User: Which surface of the target, a RelE/ParE family toxin from a Shewanella type II toxin-antitoxin system, does this nanobody cover?

Target: MIDLNTVISDVAIWTLEDIESFYTPYIGADRAADLTESLLRDTVSAIEEDPERYRFSARLADKGVRLRERITPDGQFTAIYDFDGETIEVLLFMSTKQDIESLLHRYMIVK

Starting nanobody: QVQLQESGGGLVQPGGSLRLSCAASGTSIRGGILGWYRQAPGKERELVASIGISGRTKYAESVEGRFTISRDNVKNTLYLQMNSLKPEDTAMYYCRDDVRNSWGQGTQVTVSS

In silico complex, binder last:
Amino acid sequence: MIDLNTVISDVAIWTLEDIESFYTPYIGADRAADLTESLLRDTVSAIEEDPERYRFSARLADKGVRLRERITPDGQFTAIYDFDGETIEVLLFMSTKQDIESLLHRYMIVK
Amino acid sequence: QVQLQESGGGLVQPGGSLRLSCAASGTSIRGGILGWYRQAPGKERELVASIGISGRTKYAESVEGRFTISRDNVKNTLYLQMNSLKPEDTAMYYCRDDVRNSWGQGTQVTVSS
């Protein structure tokens, strides 16, 4: 079993909180919390199973940024992460309808 | 590697209080899904309390109103305040990071008259 280290960045947590806040008026606070907790748990589990399985983001590559993306099986959310061979760093979560470039600039990941 | 270390257990009289601590290293506990579990001799490990990403808490019915879970992101530490302790609360108490499936080694709580 490979001994992996997974770090959840502050930005990733903020984006999960944003997702939760967005859904709360539509599905209620309890279900919105369940959604984001399942999203985090499932994302980490999937990436740890094979950190190199998921492709680099083409949109970010156009900007010179090499970060991997995992789209959830239902297609509704994307996680952006980096893997250096030992450490997985989960950098942000987004709805697939969100502009990834705007999110990266807002959280000062890219200029 | 997340490492979790529990402390604060001990022997206490019924009606007494203890505060358990779970110090985390190797990553921040901010925004994690964290919990306290307990296991009495001859029984299966059970959830006592959990705290989620947004800080929402959940408690086992047997401890609700008596126990309070909290998290201090500055100290990177999870707490369980246990009040009004009963002999049936006697168990080994474990903290867990649910996202990374990591467990501490446990701290013993014994409530005995």

Reply: It covers a largely helical face and a neighboring strand. Acidic target residues such as Asp10, Glu20, Asp30, Asp34 and Glu37 share this face with the hydrophobic Ile13, Leu16, Leu40 and Val44. Every effect described here rests on a structure prediction model's score for the interface, so structures and outcomes alike are computed, not measured. Numbering is sequential along each chain rather than by an antibody scheme. Edits are always to the binder, and each mutant is compared with the template, the best design so far.

User: In CDR1, Arg30 forms a salt bridge with target Asp10 and rests on Ile13, while Gly31 grazes target Ile13 and Leu40. What does Arg30→Lys/Gly31→Asp do?

Reply: It is predicted to be tolerated, with no real change, so the template stays. Lys30 keeps the salt bridge but leaves target Ile13, while Asp31 meets target Ile8 and Ile13 and hydrogen-bonds to the Ile8 backbone. Binder Ser54 loses its hydrogen bond to target Glu20. Gains and losses may cancel.

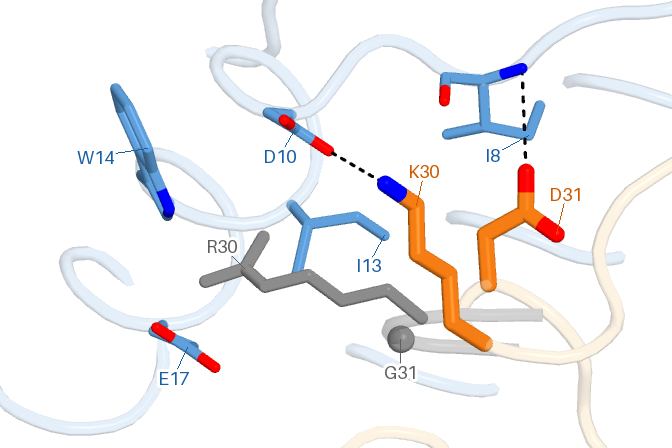
Arg30→Lys/Gly31→Asp, with old side chains gray, new ones orange, and target Ile8, Asp10, Ile13, Trp14 and Glu17 blue. Here and below, any dashes link polar atoms that lie close in one sampled model; the text follows the consensus of the predictions, so the two can differ.

User: What about Lys58→Asn/Asn101→Lys? Lys58 in CDR2 pairs with target Asp34, and Asn101 in CDR3 has no lasting contact.

Reply: This mutant is superior by the score and becomes the template. Asn58 gives up the salt bridge, Lys101 just reaches target Ser45, and binder Arg56 gains a hydrogen bond to the backbone of target Asp30. A better-seated Arg56 may help, but neither edit can be credited alone.

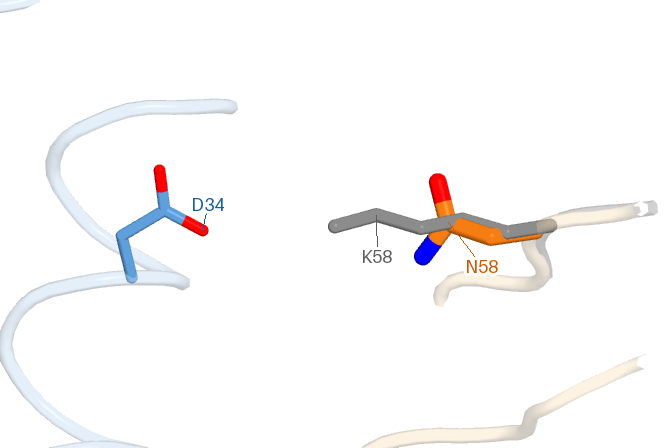
Lys58→Asn beside target Asp34.

User: Arg56 in CDR2 now forms salt bridges with target Asp30, Asp34 and Glu37 and lies against Ala33. Gly31 still makes only glancing contact. How does Gly31→Val/Arg56→His fare?

Reply: Computed binding goes down. Val31 meets target Ile8 and Ile13, and binder Ile53 adds contact with target Ile13 and Leu16. His56 hydrogen-bonds to target Asp30 but forms no salt bridges, a loss that probably outweighs the added packing.

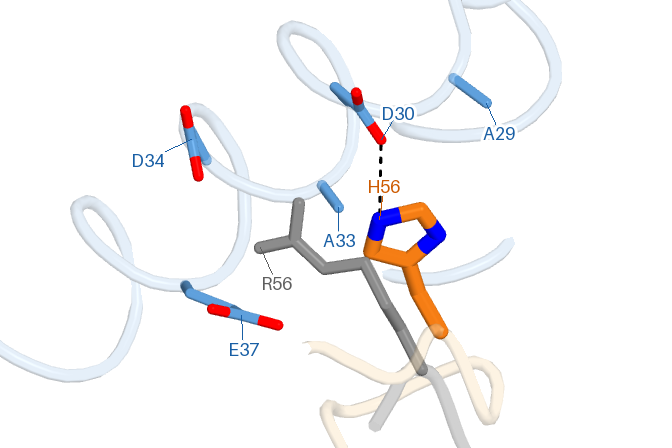
Arg56→His with target Asp30, Ala33, Asp34 and Glu37.

User: Ile33 in CDR1 sits against target Glu37 and Arg41. What if it changes along with that acid-binding arginine, in Ile33→Tyr/Arg56→Tyr?

Reply: The pair is predicted to be very damaging. No reliable binding arrangement emerges, so there are no new contacts to interpret. Added bulk or lost charge could be responsible.

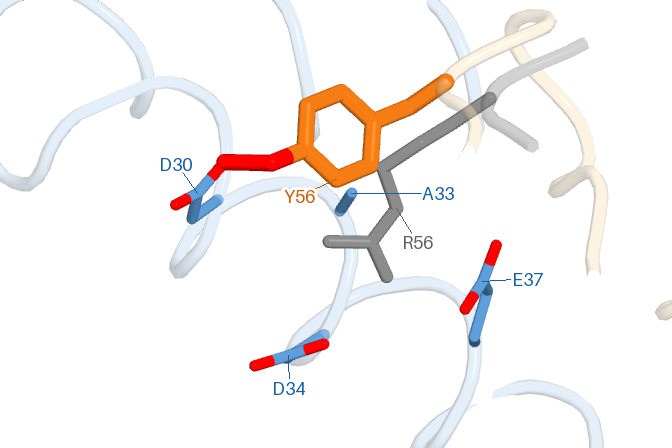
Arg56→Tyr with target Asp30, Ala33, Asp34 and Glu37.

User: And Gly52→Glu/Arg100→Tyr? Gly52 in CDR2 brushes target Glu37, and Arg100 in CDR3 hydrogen-bonds to the backbone of target Thr6.

Reply: It comes out far behind in the prediction, and the nanobody's placement is uncertain. Glu52 might repel target Glu37, but that cannot be separated from losing the arginine.

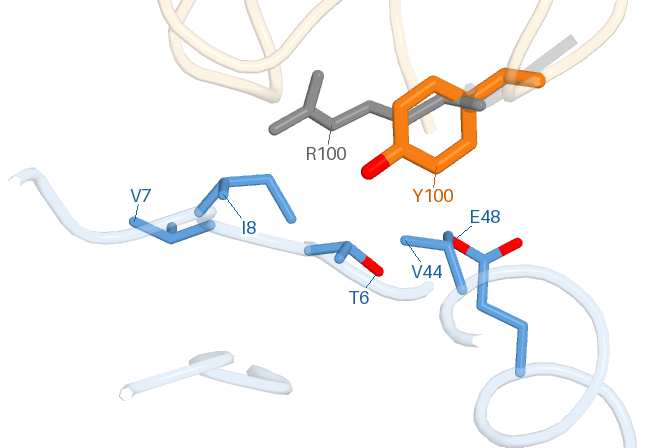
Arg100→Tyr with target Thr6, Val7, Ile8, Val44 and Glu48.

User: Ser54 in CDR2 hydrogen-bonds to target Glu20, and Asp98 in CDR3 forms a salt bridge with target Arg41. What follows from Ser54→Phe/Asp98→Glu?

Reply: Computed binding goes up, and both edits enter the template. Phe54 lies across target Ile13, Leu16, Glu17 and Glu20, while Glu98 hardly reaches target Arg41. Covering hydrophobic side chains and the carbon stems of glutamates with a ring plausibly repays the lost polar bonds, though this mutant isolates neither edit.

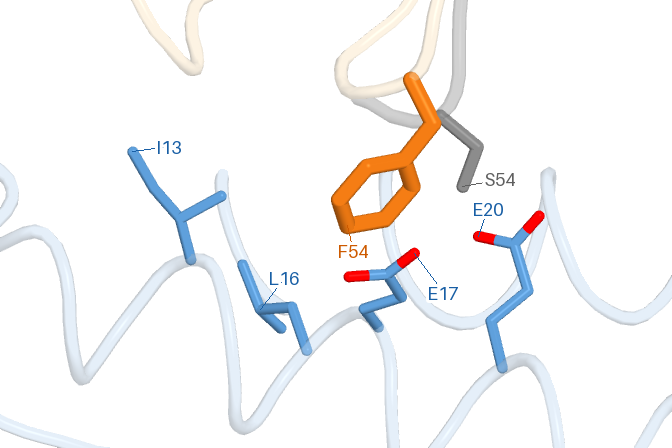
Ser54→Phe beside target Ile13, Leu16, Glu17 and Glu20.

User: What does Arg100→Gln do alone, given the arginine's bond to the target Thr6 backbone?

Reply: It is computed to be unfavorable. Gln100 only skims target Thr6 and Glu48. Glutamine can donate hydrogen bonds, but it may lack the reach or charge that suits this spot.

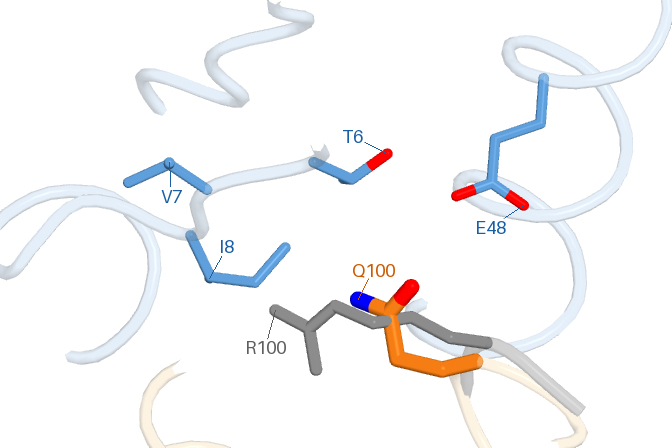
Arg100→Gln with target Thr6, Val7, Ile8 and Glu48.

User: Arg30→Met/Arg56→Tyr replaces the partners of target Asp10 and of the acidic cluster around target Asp34. What happens?

Reply: The mutant is far inferior by the score, with no dependable model of the complex. Removing two positive charges that face an acidic surface is a likely cause.

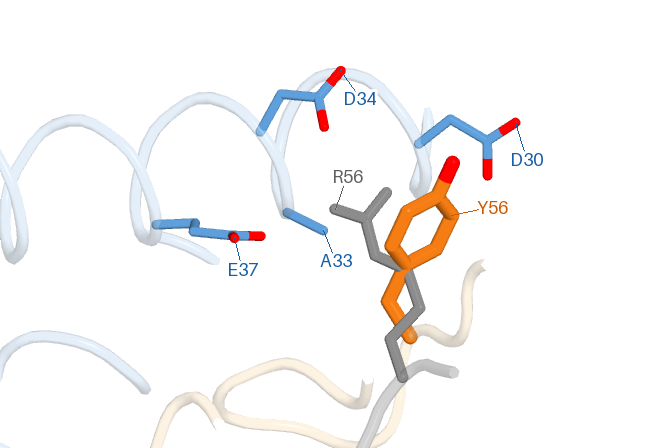
Arg56→Tyr shown with target Asp30, Ala33, Asp34 and Glu37.

User: Phe54 covers the patch around target Leu16, while Asn58 has no stable partner. How about Phe54→Ser/Asn58→Ser?

Reply: Computed binding goes down sharply. Ser54 regains the hydrogen bond to target Glu20, and Ser58 stays unengaged. Binder Ile33 also loses target Arg41, and binder Arg56 its bond to the target Asp30 backbone. The restored hydrogen bond seems a poor substitute for the ring's packing.

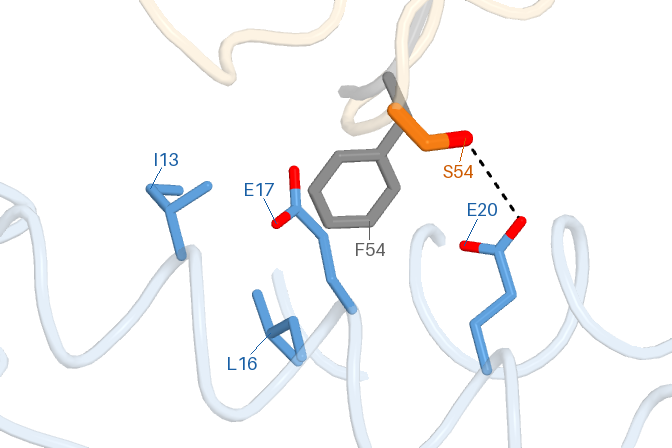
Phe54→Ser beside target Ile13, Leu16, Glu17 and Glu20.

User: Gly32 in CDR1 makes no consistent contact with the target. What does Gly32→Ser do?

Reply: It is predicted to be advantageous and joins the template. Ser32 only grazes target Ile8, while Gln1 in the binder framework gains a hydrogen bond to target Glu48. The serine's own contact explains little; it may restrict a loop that glycine leaves flexible.

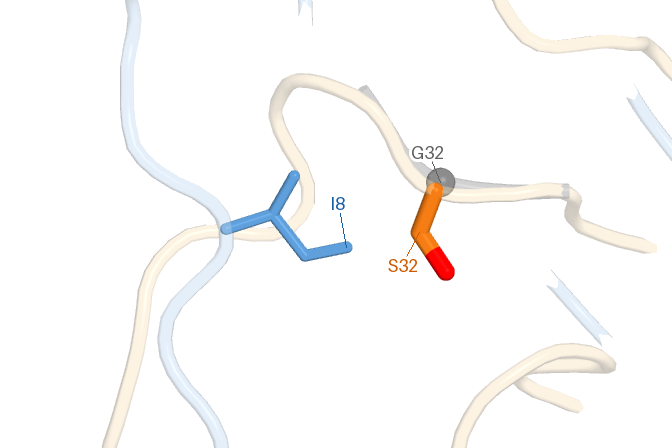
Gly32→Ser near target Ile8.

User: With Ser32 near target Ile8 and Phe54 on its helical patch, what comes of Ser32→Phe/Phe54→Tyr?

Reply: The pair is computed to be strongly unfavorable. Phe32 finds no steady partner. Tyr54 leaves target Ile13, reaches Ala33 and Glu37, and hydrogen-bonds to target Thr36 and the Leu16 backbone. Binder Gln1 loses its bonds to target Thr6 and Glu48, and binder Arg30 comes off target Ile13. The new bonds may come at the price of a shifted fit.

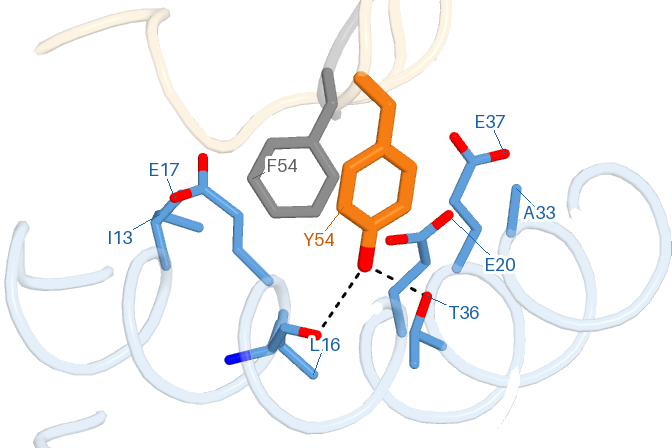
Phe54→Tyr among target Ile13, Leu16, Glu17, Glu20, Ala33, Thr36 and Glu37.

User: And Phe54→Val/Glu98→Val, changing that same ring and the glutamate that lightly touches target Arg41?

Reply: It falls far behind in the prediction, without a trustworthy pose. Valine is hydrophobic but may be too short to span the patch, and losing the charge near target Arg41 could also matter.

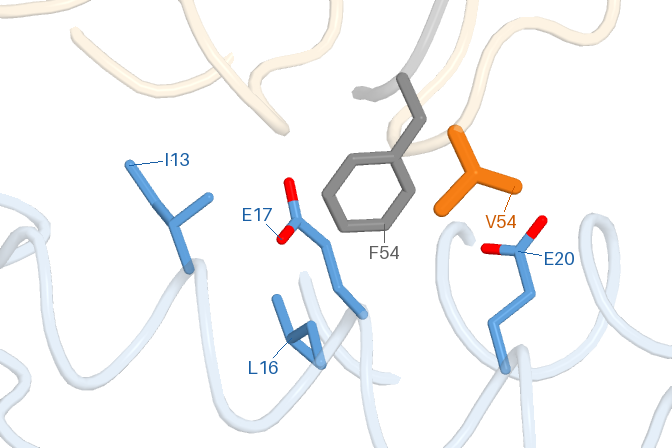
Phe54→Val with target Ile13, Leu16, Glu17 and Glu20.

User: In this template, Gly31 skims target Ile8, Ile13 and Leu40, and Lys101 hydrogen-bonds to target Ser45. What about Gly31→Phe/Lys101→Tyr?

Reply: It is predicted to be highly damaging. Phe31 rests on target Ile13, and Tyr101 on target Arg41 and Ser45. However, the hydrogen bond to Ser45 disappears, as do binder Arg30's salt bridge and binder Gln1's bonds to target Thr6 and Glu48. The rings probably displace these polar contacts.

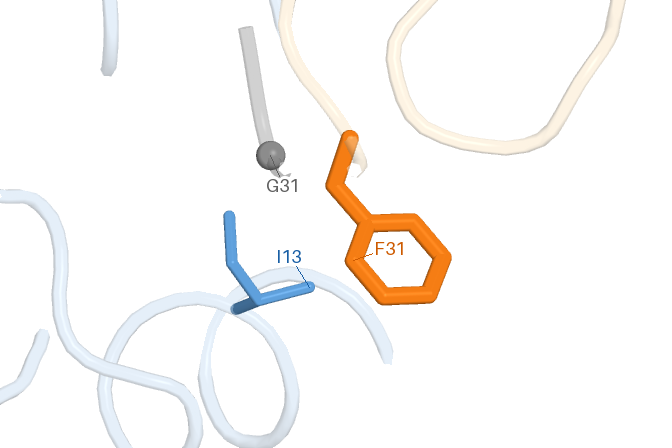
Gly31→Phe beside target Ile13.

User: Arg100→Tyr/Lys101→His changes the residues bonded to target Thr6 and Ser45. How does it compare?

Reply: By the score it is much inferior. Tyr100 leans on target Thr6, and His101 scarcely meets target Ser45 and Glu48. Both hydrogen bonds are gone, suggesting that long, flexible, positive side chains suit this edge better than rings.

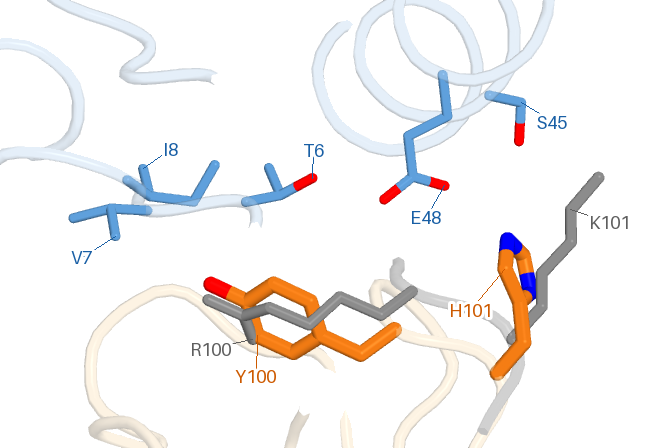
Arg100→Tyr/Lys101→His with target Thr6, Val7, Ile8, Ser45 and Glu48.

User: What if Arg100→Ser alone replaces the partner of the target Thr6 backbone?

Reply: Computed binding goes down steeply. Ser100 holds no contact, and binder Gln1 loses its bonds to target Thr6 and Glu48. Serine is presumably too short, and the arginine may also help position the binder's N-terminus.

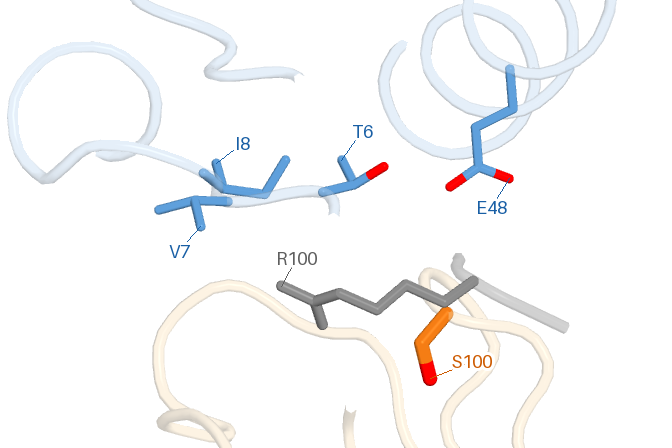
Arg100→Ser with target Thr6, Val7, Ile8 and Glu48.

User: Ser32 has only slight contact with target Ile8. What is the effect of Ser32→Tyr?

Reply: It is computed to be very unfavorable. Tyr32 lies against target Ile8 and hydrogen-bonds to its backbone, but binder Gln1 loses its bonds to target Thr6 and Glu48, and binder Arg30 leaves target Ile13. A large residue here seems to gain local contact at the expense of the wider fit.

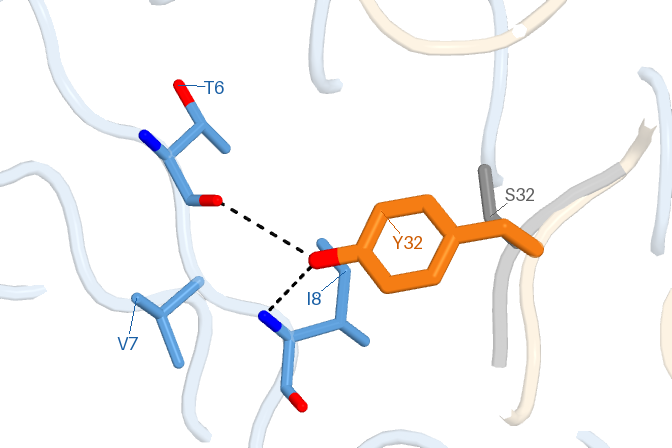
Ser32→Tyr beside target Thr6, Val7 and Ile8.

User: Val99 in CDR3 sits against target Leu40 and Val44. What does Val99→Asp do?

Reply: The mutant comes out far behind in the prediction, and no convincing complex forms. The likely cost is stripping water from a charged group to place it against hydrocarbon side chains.

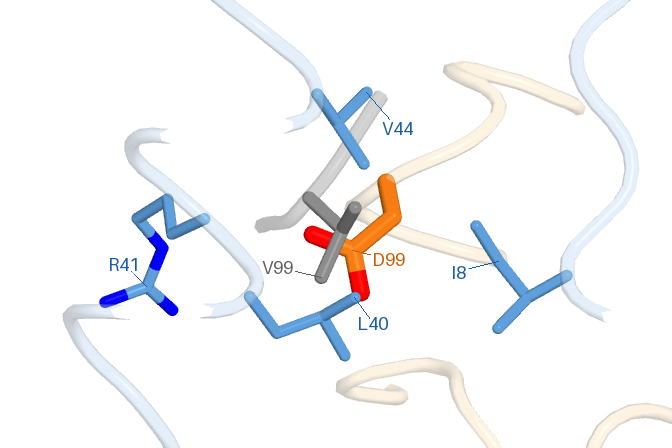
Val99→Asp with target Ile8, Leu40, Arg41 and Val44.

User: How about Phe54→Ser/Lys101→Asn, at the ring on target Leu16 and the lysine bonded to target Ser45?

Reply: It is inferior by the score. Ser54 only brushes target Glu20, and Asn101 has no lasting partner. Lost packing and the lost hydrogen bond may both contribute.

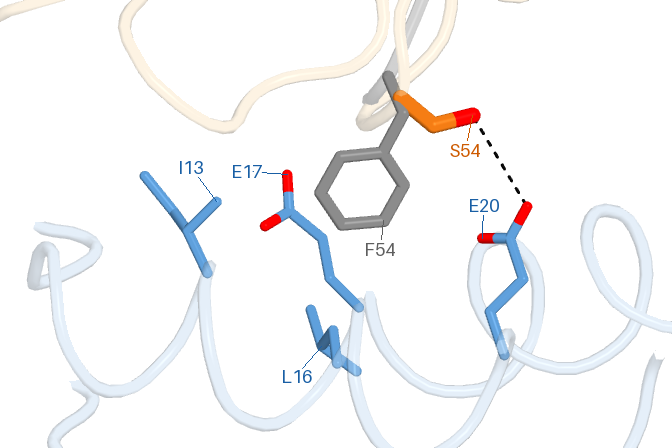
Phe54→Ser with target Ile13, Leu16, Glu17 and Glu20.

User: And Arg56→Thr by itself, where the arginine engages target Asp30, Ala33, Asp34 and Glu37?

Reply: It is predicted to be severely damaging. Thr56 keeps none of those contacts. This single edit supports the inference that the acidic cluster calls for length and positive charge.

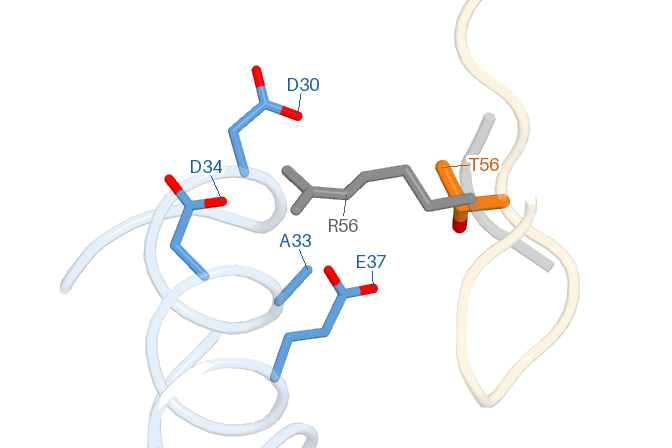
Arg56→Thr with target Asp30, Ala33, Asp34 and Glu37.

User: Which design is best overall?

Reply: It is the template carrying Gly32→Ser/Ser54→Phe/Lys58→Asn/Asp98→Glu/Asn101→Lys. It is far superior to the start by the score, and its interface is predicted with confidence.

Final nanobody: QVQLQESGGGLVQPGGSLRLSCAASGTSIRGSILGWYRQAPGKERELVASIGIFGRTNYAESVEGRFTISRDNVKNTLYLQMNSLKPEDTAMYYCRDEVRKSWGQGTQVTVSS

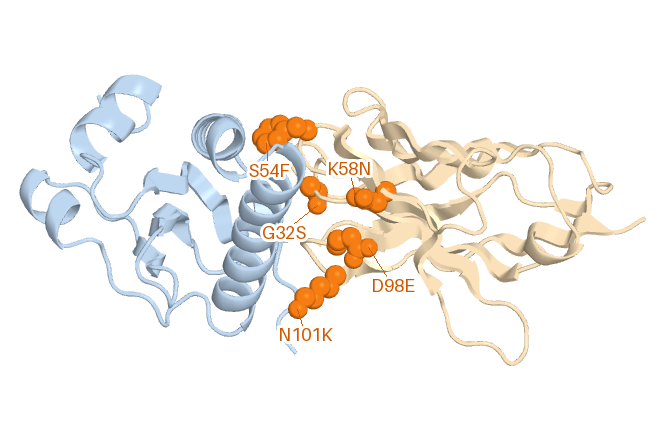
The whole final complex, with the target pale blue, the binder pale orange, and side chains that differ from the start as orange spheres.

User: What does this target want from a binder?

Reply: The predictions favor hydrophobic packing flanked by long, positive side chains. Binder Phe54 covers target Ile13, Leu16, Glu17 and Glu20, and binder Val99 covers target Leu40 and Val44. Binder Ile33 and Ile53 add packing around target Glu37. Every mutant that replaces Phe54 falls behind, although each carries a second edit.

Among the polar contacts, the clearest preferences are for binder Arg56 at target Asp30, Asp34 and Glu37, and binder Arg100 at the target Thr6 backbone. With less direct evidence, the predictions also favor a positive residue at binder position 30 facing target Asp10, Lys101 at target Ser45, and a small serine at binder position 32, with Gln1 free to bond to target Thr6 and Glu48.

They disfavor shorter, neutral replacements for Arg56 or Arg100, an acid at binder position 99, and aromatic bulk at position 32 and possibly 31. On this surface, a new contact is not expected to help if making room for it breaks the established ones.